Supplementary Note: Sequential Edits to a Nanobody Against the Chaperone NapD

Target, the chaperone NapD from Alphaproteobacteria: MSISSLVMHVRPEAIDAVTVALGEFEGVELHAVTEDSRLVVTVDQPDNRKASDTLTRLQGLSGVLNASLIYNYFEPDTDAKEEGDDSL
Starting nanobody, numbered like the target sequentially along the chain shown: EVQLVESGGGLVEAGGSLRLSCVASGLTRPLKSLAWFRQVPGQEREFVSHIRARDDRTYYADSVKGRFTISRDNAKNAMYLQMNELKPDDTAVYYCAAAYVRISAVSSPSLYTFWGQGTQVTVSS

Structure prediction before any mutation:
Amino acid sequence: MSISSLVMHVRPEAIDAVTVALGEFEGVELHAVTEDSRLVVTVDQPDNRKASDTLTRLQGLSGVLNASLIYNYFEPDTDAKEEGDDSL
Amino acid sequence: EVQLVESGGGLVEAGGSLRLSCVASGLTRPLKSLAWFRQVPGQEREFVSHIRARDDRTYYADSVKGRFTISRDNAKNAMYLQMNELKPDDTAVYYCAAAYVRISAVSSPSLYTFWGQGTQVTVSS
């Protein structure tokens, strides 16, 4: 399981179009849209490779000026359920 | 062009019920986030309820829990708000809101892309 937090800086006139395009991506969730045209997004993917591919595709969206990774959490070889097992 | 159209508003006595409907048209892909907000003139828009399209998980403002129920019909591109035990404080314009993206801060109006024109609900005492 790989969860990445990123900030996408988007041209102000493209915010709606980029937000619509985010809906095409699995594991992508929108958390905030700031007054200076930044979108705070998380990417939840099964592994780091898929997460990296998603980040690259997000950065390539029309109207996106850049996408900066803020935080990455990776849990190798795990069941995606994240249920509390006895070993906490 | 995505359009959201609300209906079902009206005048009702306190303790009564209303059912609001929101029908979406012009969709190019499924909506992932759907919500109801309400607004009293001179006040900020207030979160009422949200339904997550993937699994129909629902969220409610504390002021409406137990009285309001959000639901949807994916085949009709429709969302509903069943409002029971209505109070004068529920008087407002009710807005349907939606987005193609999944939203974590469900009560934040700024995260929703599409909005309806609103339907008036008036609850008399």
Everything below, structures and outcomes alike, is computed; no binding has been measured in an assay.

1. Carrying R29N + K32Q, the complex with the target is predicted to be more stable than the starting design's. Both edits lie in CDR1 of the binder. In the starting design, Arg29 forms a salt bridge with target Glu24 and hydrogen-bonds to the backbone of target Val20, while Lys32 hydrogen-bonds to the backbone of target Gly23. Asn29 keeps only a hydrogen bond to Glu24, and Gln32 makes marginal contact with Gly23. Elsewhere, binder Arg52 takes over the salt bridge with target Glu29 that binder Arg102 gives up, and binder Val101 now reaches target Thr19. The loss of two positive charges may be tolerable because Glu29 still has a charged partner. The edits are not separated, so neither earns the credit alone. This candidate becomes the current lead.

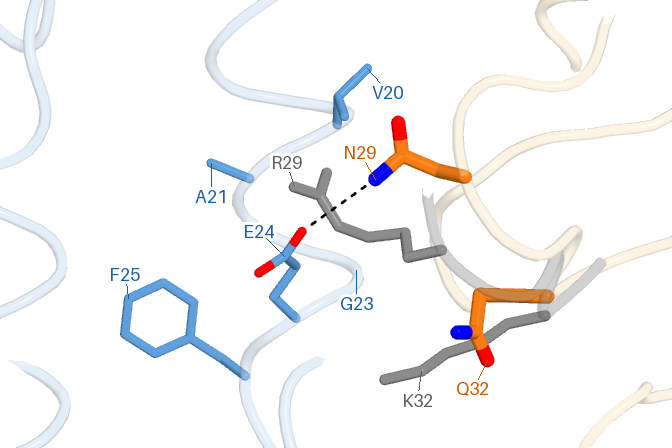
R29N + K32Q in close-up, with the old side chains in gray, the new ones in orange and target residues including Val20, Gly23 and Glu24 in blue. Throughout, dashed lines are the polar contacts of just the one model drawn; the text follows the consensus of the predictions, so the two can differ.

2. Once V101W + L111T is made, the binder is expected to grip the target much more loosely than the current lead does. Both residues sit in CDR3. In the lead, Val101 lies against target Thr19, Leu22 and Leu30, and Leu111 covers target Leu30, His31 and Ala32. With the edits, the model finds no placement reliable enough to read new contacts from. Trp is far bulkier than Val, and Thr is smaller and more polar than Leu, so a poorer fit to this largely hydrophobic surface is a plausible reason. Which edit does more harm is not resolved. The current lead stands.

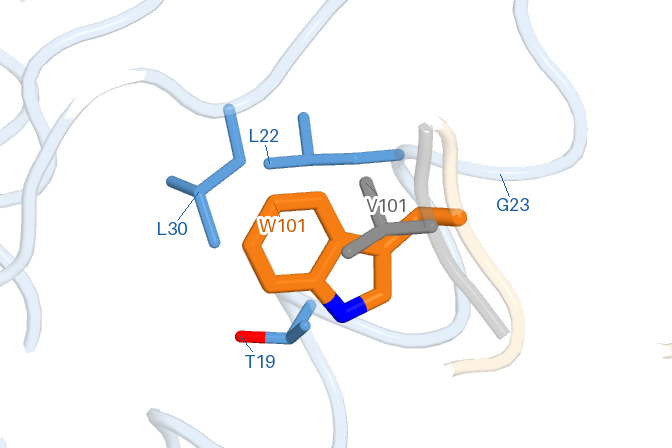
V101W laid onto the earlier design's pose, with target Thr19, Leu22, Gly23 and Leu30.

3. Once Y100L + R102P is introduced, the binder becomes a much weaker binder by prediction. These CDR3 residues flank Val101. In the lead, Tyr100 rests on target Val20. Arg102 hydrogen-bonds through its side chain to the backbone of target Gly23, Phe25 and Val28, lies along target Glu29, and pairs backbone to backbone with target Leu30. No dependable pose emerges for the edited binder, so the fate of these contacts is unknown. Proline's rigid ring limits backbone hydrogen bonding, which may disturb the pairing with Leu30, but Y100L is present too and could contribute. The current lead is unchanged.

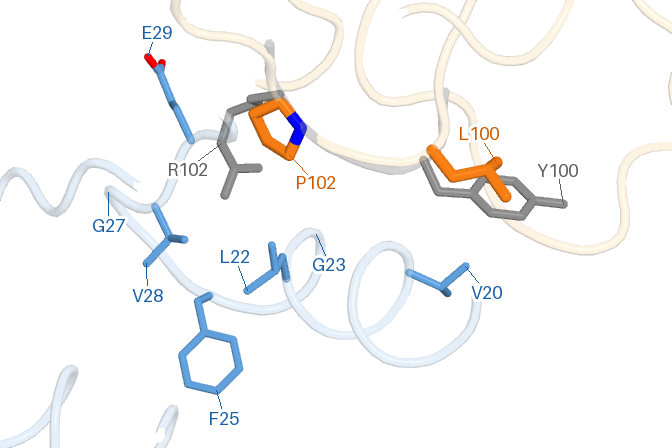
Y100L + R102P in close-up, with target residues including Val20, Gly23, Phe25, Val28 and Glu29.

4. If you make S104T in this binder, predicted binding to the target goes down by a wide margin. Ser104, in CDR3, is in contact with target Glu29, pairs backbone to backbone with target Leu30, and uses its side chain to hydrogen-bond to the Leu30 backbone and to target His31. Thr104 keeps all of this except the side-chain hydrogen bond to the Leu30 backbone. Thr carries the same hydroxyl as Ser plus an extra methyl group, and that small addition may be poorly tolerated in so close a contact. This is a single edit, so the predicted drop belongs to it, though the lost contact looks modest beside the size of the fall. The current lead remains.

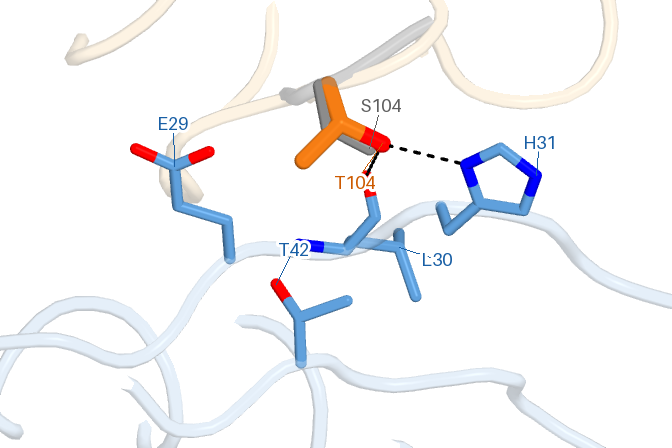
S104T in close-up, with target Glu29, Leu30, His31 and Thr42.

5. Carrying A105S + S107A, the complex with the target is predicted to be more stable than the current lead. Both positions are in CDR3, just beyond Ser104. Ala105 has only marginal contact with target Leu30 and His31, whereas Ser105 hydrogen-bonds to His31 at both its backbone and its side chain. Residue 107 has no lasting contact with the target before or after its edit. The hydroxyl of Ser105 probably helps by giving polar His31 a partner that Ala cannot offer. S107A travels with it, so its own effect is unknown. Both edits are carried forward in the new current lead.

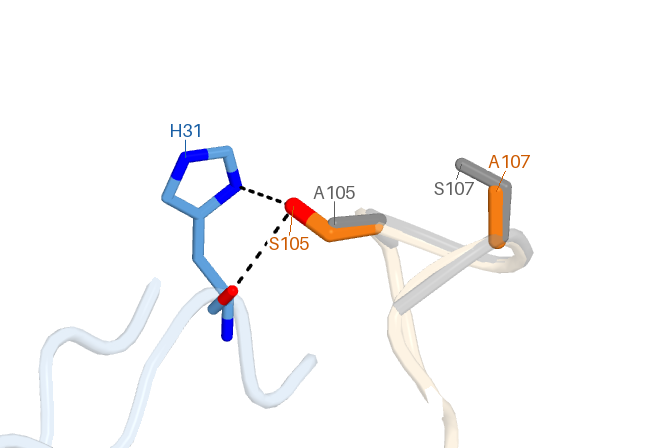
A105S + S107A in close-up, with target His31.

6. Once N29R + R102S is made, the binder is expected to grip the target more loosely than the current lead does. Position 29 is in CDR1 and position 102 in CDR3. Asn29 has slight contact with target Val20 and Glu24; Arg29 restores the salt bridge with Glu24 and the hydrogen bond to the Val20 backbone. Ser102 keeps the contact with target Glu29 and the backbone pairing with target Leu30, and adds a hydrogen bond to Glu29. Yet binder Arg52 loses its salt bridge with Glu29, binder Arg54 loses one with target Glu26, and binder Val101 leaves target Thr19. The local gains may be outweighed by these losses, but the two edits cannot be told apart. The current lead stays.

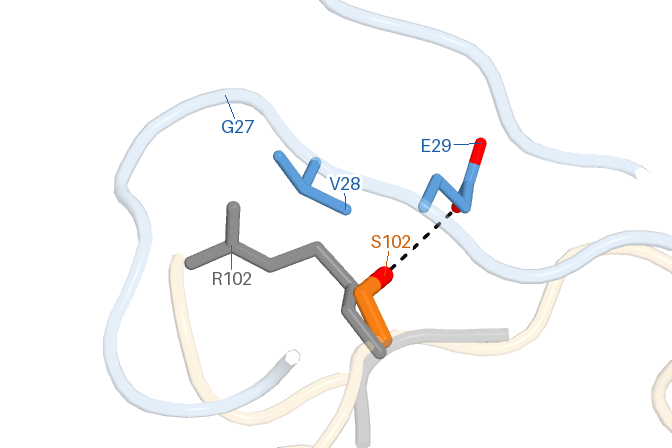
R102S in close-up, with target Gly27, Val28 and Glu29.

7. Once N29R + L34M is introduced, the binder becomes a much weaker binder by prediction. Both edits fall in CDR1. Arg29 again forms a salt bridge with target Glu24, where Asn29 made only light contact. Residue 34 has no stable target contact as either Leu or Met. Elsewhere, binder Arg102 gains a salt bridge with target Glu29 as binder Arg52 loses its own, binder Val101 withdraws from target Thr19, and the side chain of binder Ser104 no longer hydrogen-bonds to the backbone of target Leu30. An added charge pair at the edge may not repay losses nearer the center. How much L34M contributes is unclear. The current lead holds.

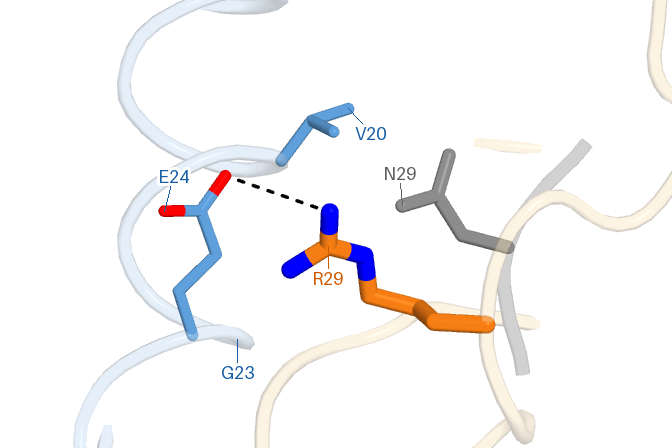
N29R in close-up, with target Val20, Gly23 and Glu24.

8. If you make Y100L + S104W in this binder, predicted binding to the target goes down sharply. Both positions are in CDR3. Tyr100 lies on target Val20, and Ser104 combines contact with target Glu29, backbone pairing with target Leu30, and side-chain hydrogen bonds to the Leu30 backbone and target His31. The edited complex has no trustworthy modelled arrangement, so nothing certain can be said about the new side chains. Trp is much larger than Ser and lacks its hydroxyl, which makes it a doubtful substitute here. Y100L also removes an aromatic ring, and the blame cannot be divided. The current lead is kept.

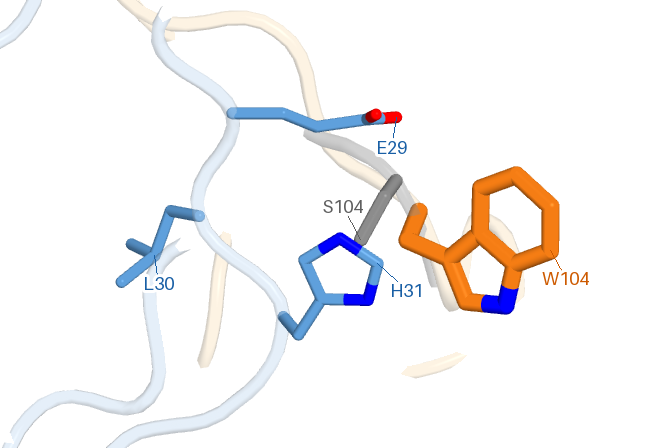
S104W in close-up, with target Glu29, Leu30 and His31.

9. Carrying Q32L + S105G, the complex with the target is predicted to be less stable than the current lead. Position 32 is in CDR1 and position 105 in CDR3. Gln32 only grazes target Gly23, while Leu32 settles against it. Ser105 hydrogen-bonds to the backbone and side chain of target His31; Gly105 has no lasting contact at all. Binder Ser104 also gives up its side-chain hydrogen bond to the backbone of target Leu30, although it now lies against His31. Gly has no side chain with which to satisfy His31, a likely part of the loss, but Q32L may matter as well. The current lead is retained.

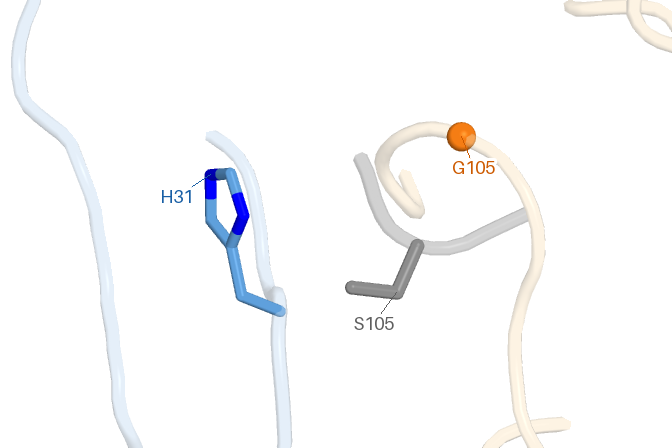
S105G in close-up, with target His31.

10. Once R102T is made, the binder is expected to grip the target more tightly than the current lead does. This CDR3 edit stands alone. Arg102 lies along target Glu29 and pairs backbone to backbone with target Leu30, and Thr102 does both as well. The recorded difference is at binder Arg54 in CDR2, which exchanges its salt bridge with target Glu26 for a hydrogen bond to the backbone of target Gly23. The positive charge at 102 therefore seems dispensable, perhaps because the smaller Thr is polar enough to sit beside Glu29. The contacts do not fully explain the predicted gain. R102T is carried forward, and this candidate is the new current lead.

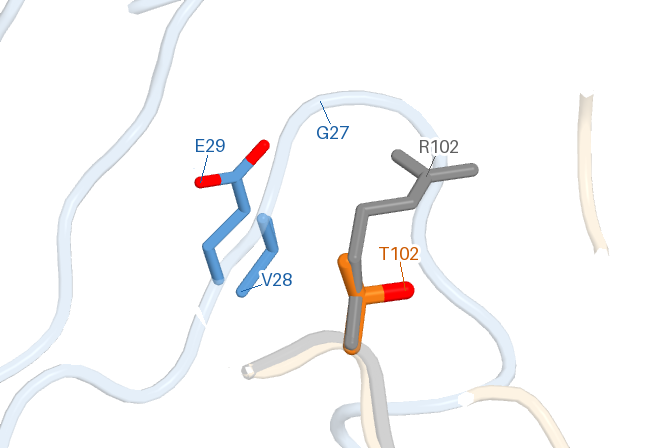
R102T in close-up, with target Gly27, Val28 and Glu29.

11. Once Y100F + L111R is introduced, the binder becomes a much weaker binder by prediction. Both residues are in CDR3. Tyr100 rests on target Val20, and Leu111 covers target His31 and Ala32. The edited binder has no reliable modelled pose, so its contacts cannot be compared. Y100F removes just a hydroxyl, whereas L111R puts a long, charged side chain where a hydrophobic one had been, which is the more drastic change in chemistry. That makes L111R a reasonable suspect, not a proven one. The current lead does not change.

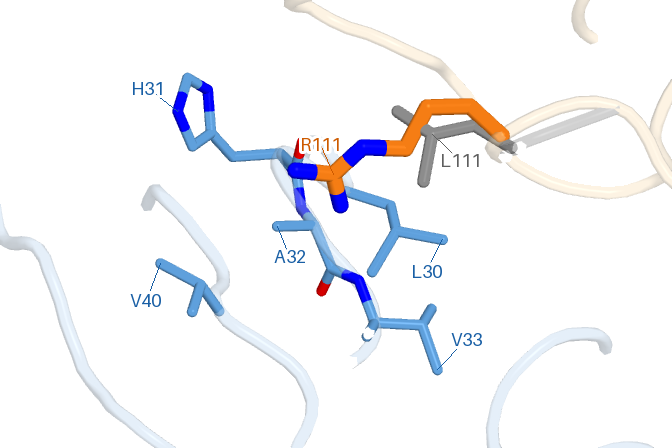
L111R laid onto the earlier design's pose, with target residues including Leu30, His31, Ala32 and Val33.

12. If you make F114M in this binder, predicted binding to the target stays put. Phe114 is near the end of CDR3 and has no stable contact with the target; Met114 has none either, and no other contact is seen to change. Both side chains are hydrophobic, so the exchange may simply be neutral at a position facing away from the target. The current lead is kept as it was, with Phe114.

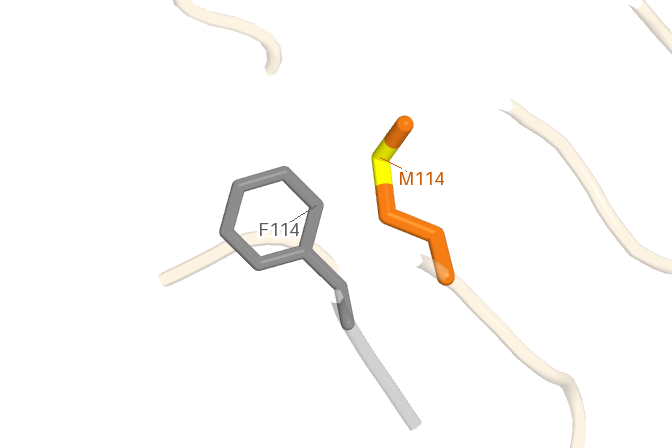
F114M in close-up, where no target residue is close enough to be drawn.

13. Carrying R54Q + S105A, the complex with the target is predicted to be much less stable than the current lead. Arg54, in CDR2, hydrogen-bonds to the backbone of target Gly23 and lies against target Glu26; Gln54 only skims Glu26. In CDR3, Ala105 loses the hydrogen bonds that Ser105 makes to target His31. Binder Gln32 also lets go of the Gly23 backbone. Gln is shorter than Arg and uncharged, so it is probably a weaker partner for this acidic stretch. Two sets of polar contacts vanish together, and their shares cannot be separated. The current lead stands.

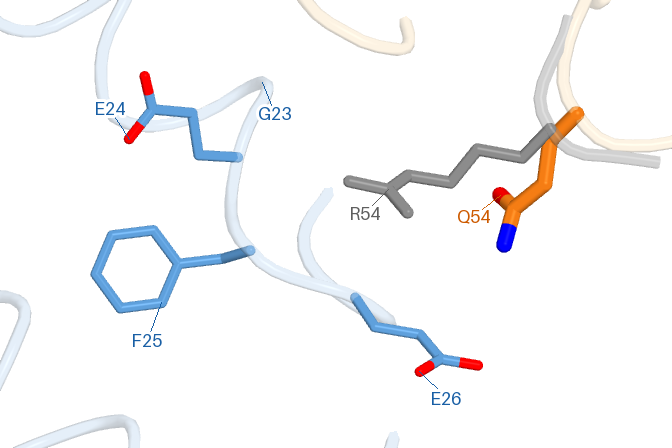
R54Q in close-up, with target Gly23, Glu24, Phe25 and Glu26.

14. Once V101I + I103L is made, the binder is expected to grip the target much more loosely than the current lead does. Both edits are in CDR3 and exchange one hydrophobic side chain for another. Ile101 stays against target Thr19, Leu22, Gly23 and Leu30, just as Val101 did, and Leu103 gains firmer contact with Leu30 than Ile103 had. The visible losses are elsewhere: binder Gln32 no longer hydrogen-bonds to the Gly23 backbone, and binder Arg54 leaves target Glu26. Since hydrophobic character is preserved, size and shape may be what matters. The contacts account for the large drop only in part. The current lead remains.

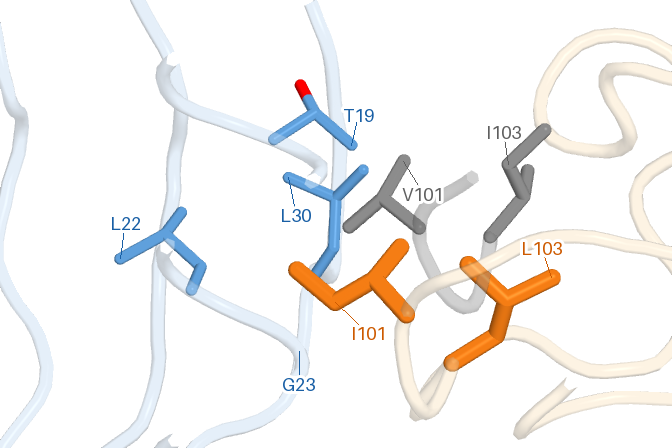
V101I + I103L in close-up, with target Thr19, Leu22, Gly23 and Leu30.

15. Once N29F + V101Q is introduced, the binder becomes a much weaker binder by prediction. Asn29, in CDR1, lies on target Val20. Val101, in CDR3, sits among target Thr19, Leu22, Gly23 and Leu30. The model gives no dependable pose for the pair of edits. Gln brings a polar group to a spot lined largely by hydrophobic residues, which is one plausible cause; Phe29, much larger than Asn, may be another. The current lead is unchanged.

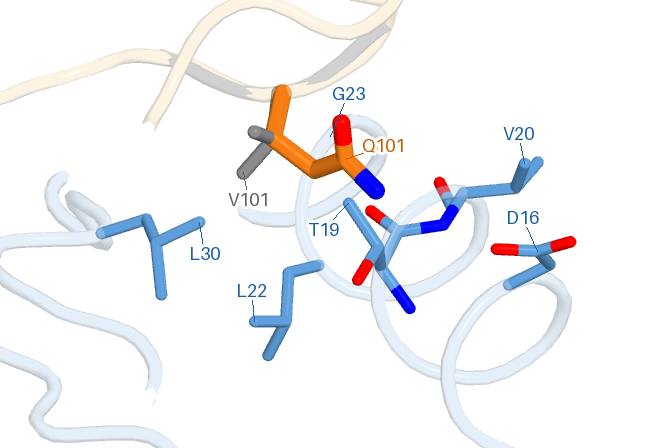
V101Q laid onto the earlier design's pose, with target residues including Thr19, Leu22, Gly23 and Leu30.

16. If you make I103V in this binder, predicted binding to the target goes down. This is a lone edit in CDR3. Ile103 has only slight contact with target Leu30, and Val103 has equally slight contact with target Glu29 and Leu30. Binder Arg54 moves off target Glu26. Val is a little smaller than Ile, so some filling of space may be lost, but the direct contacts hardly explain the result. The current lead is retained.

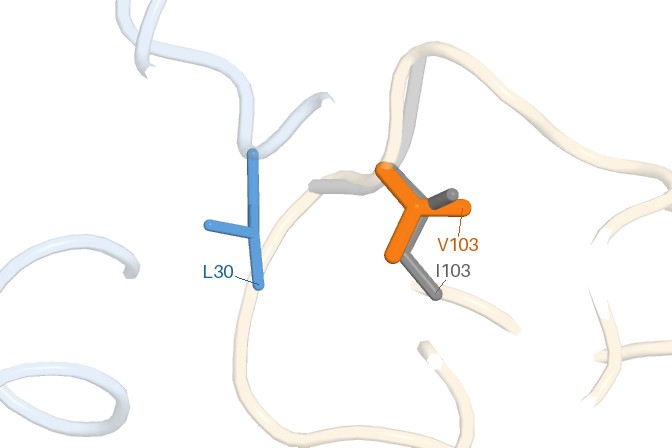
I103V in close-up, with target Leu30.

17. Carrying V101Y + S104Y, the complex with the target is predicted to be much less stable than the current lead. Both CDR3 positions receive a large aromatic ring. Val101 had nestled against target Thr19, Leu22, Gly23 and Leu30, and Ser104 had joined target Glu29, Leu30 and His31 through close contact and hydrogen bonds. No modelled pose is firm enough to show what replaces them. Bulk at either small residue could be the cause, and the pair leaves the question open. The current lead holds.

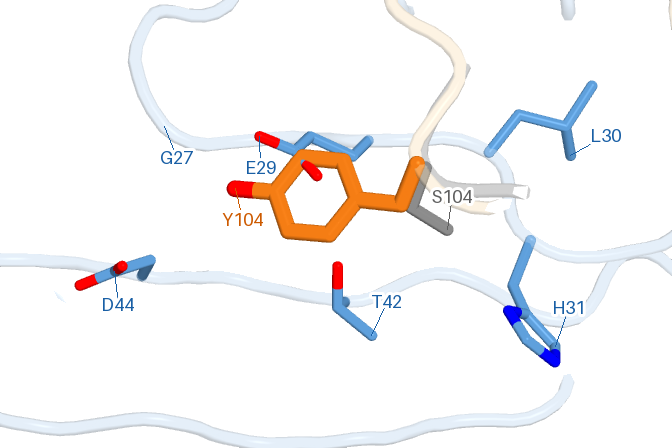
S104Y laid onto the earlier design's pose, with target residues including Glu29, Leu30 and His31.

18. Once R54W + V101P is made, the binder is expected to grip the target much more loosely than the current lead does. In CDR2, Arg54 hydrogen-bonds to the backbone of target Gly23 and touches target Glu26. In CDR3, Val101 lies against target Thr19, Leu22, Gly23 and Leu30. The edited pose is too uncertain to read. Trp lacks the positive charge that suits Glu26, and Pro stiffens the loop, so either edit could be at fault. The current lead stays in place.

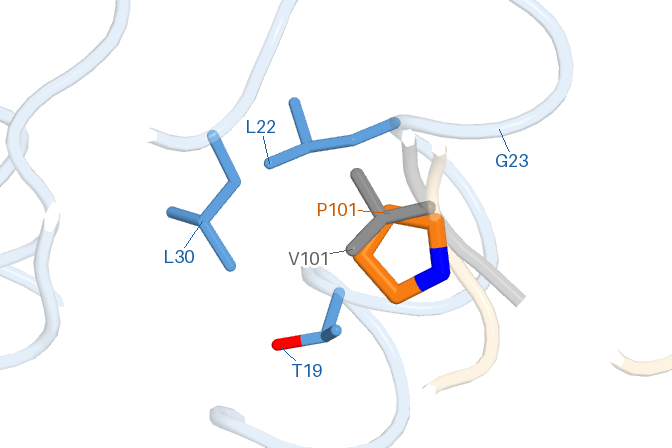
V101P in close-up, with target Thr19, Leu22, Gly23 and Leu30.

19. Once R54K + L111W is introduced, the binder becomes a much weaker binder by prediction. Arg54, in CDR2, holds the backbone of target Gly23 and lies against target Glu26; Leu111, in CDR3, covers target His31 and Ala32. The model offers no confident view of either replacement. Lys keeps the positive charge of Arg, so charge alone does not secure the outcome, and the much bulkier Trp111 may fit poorly. The edits are not separated. The current lead is not replaced.

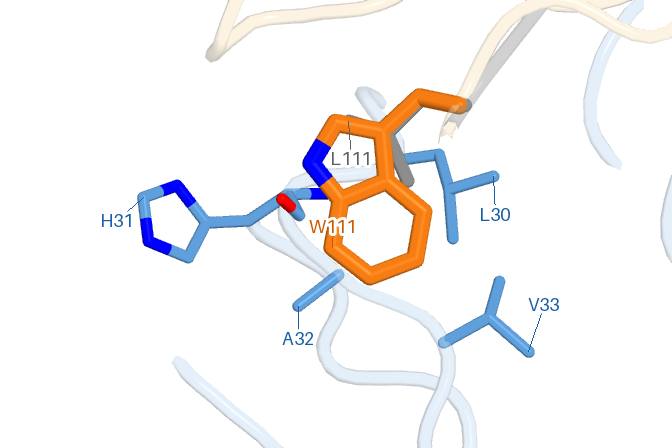
L111W laid onto the earlier design's pose, with target Leu30, His31, Ala32 and Val33.

The overall best is therefore candidate 10, which carries R29N + K32Q + A105S + S107A + R102T and is predicted to bind the target far more tightly than the starting design.
Final nanobody: EVQLVESGGGLVEAGGSLRLSCVASGLTNPLQSLAWFRQVPGQEREFVSHIRARDDRTYYADSVKGRFTISRDNAKNAMYLQMNELKPDDTAVYYCAAAYVTISSVASPSLYTFWGQGTQVTVSS

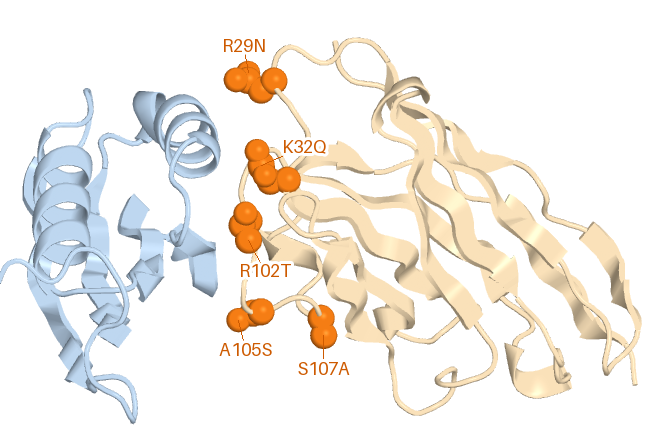
The whole final complex, with the target in pale blue, the binder in pale orange and the side chains that differ from the start as orange spheres.

The predictions favor a binder whose CDR3 runs along target residues Glu29 to Ala32. Position 104 is the clearest case: Ser is favored, and Thr alone is predicted to cost a great deal. Trp and Tyr also fare badly there, though in paired edits. Position 105 favors a small hydroxyl side chain facing His31; Ala and Gly both trail Ser, always with another edit present. At 102, uncharged Thr is preferred to Arg, provided the backbone pairing with Leu30 is kept.

Around target Thr19, Leu22 and Leu30, position 101 favors Val. Every replacement tried, whether larger, polar or Pro, does much worse, but never as a lone edit. Leu at 111, Tyr at 100 and Arg at 54 have the same kind of support: no substitute succeeds, yet none is tested alone. Ile at 103 is preferred to Val despite its slight contact, while 114 tolerates Met.

In CDR1, Asn29 and Gln32 are favored over the original charged pair, and returning Arg to 29 accompanies poorer predictions even as it regains a salt bridge with Glu24. What to avoid, then, is added bulk at 101 and 104, loss of the hydroxyl at 105, and the assumption that one more charge pair at the edge will repay a disturbed center.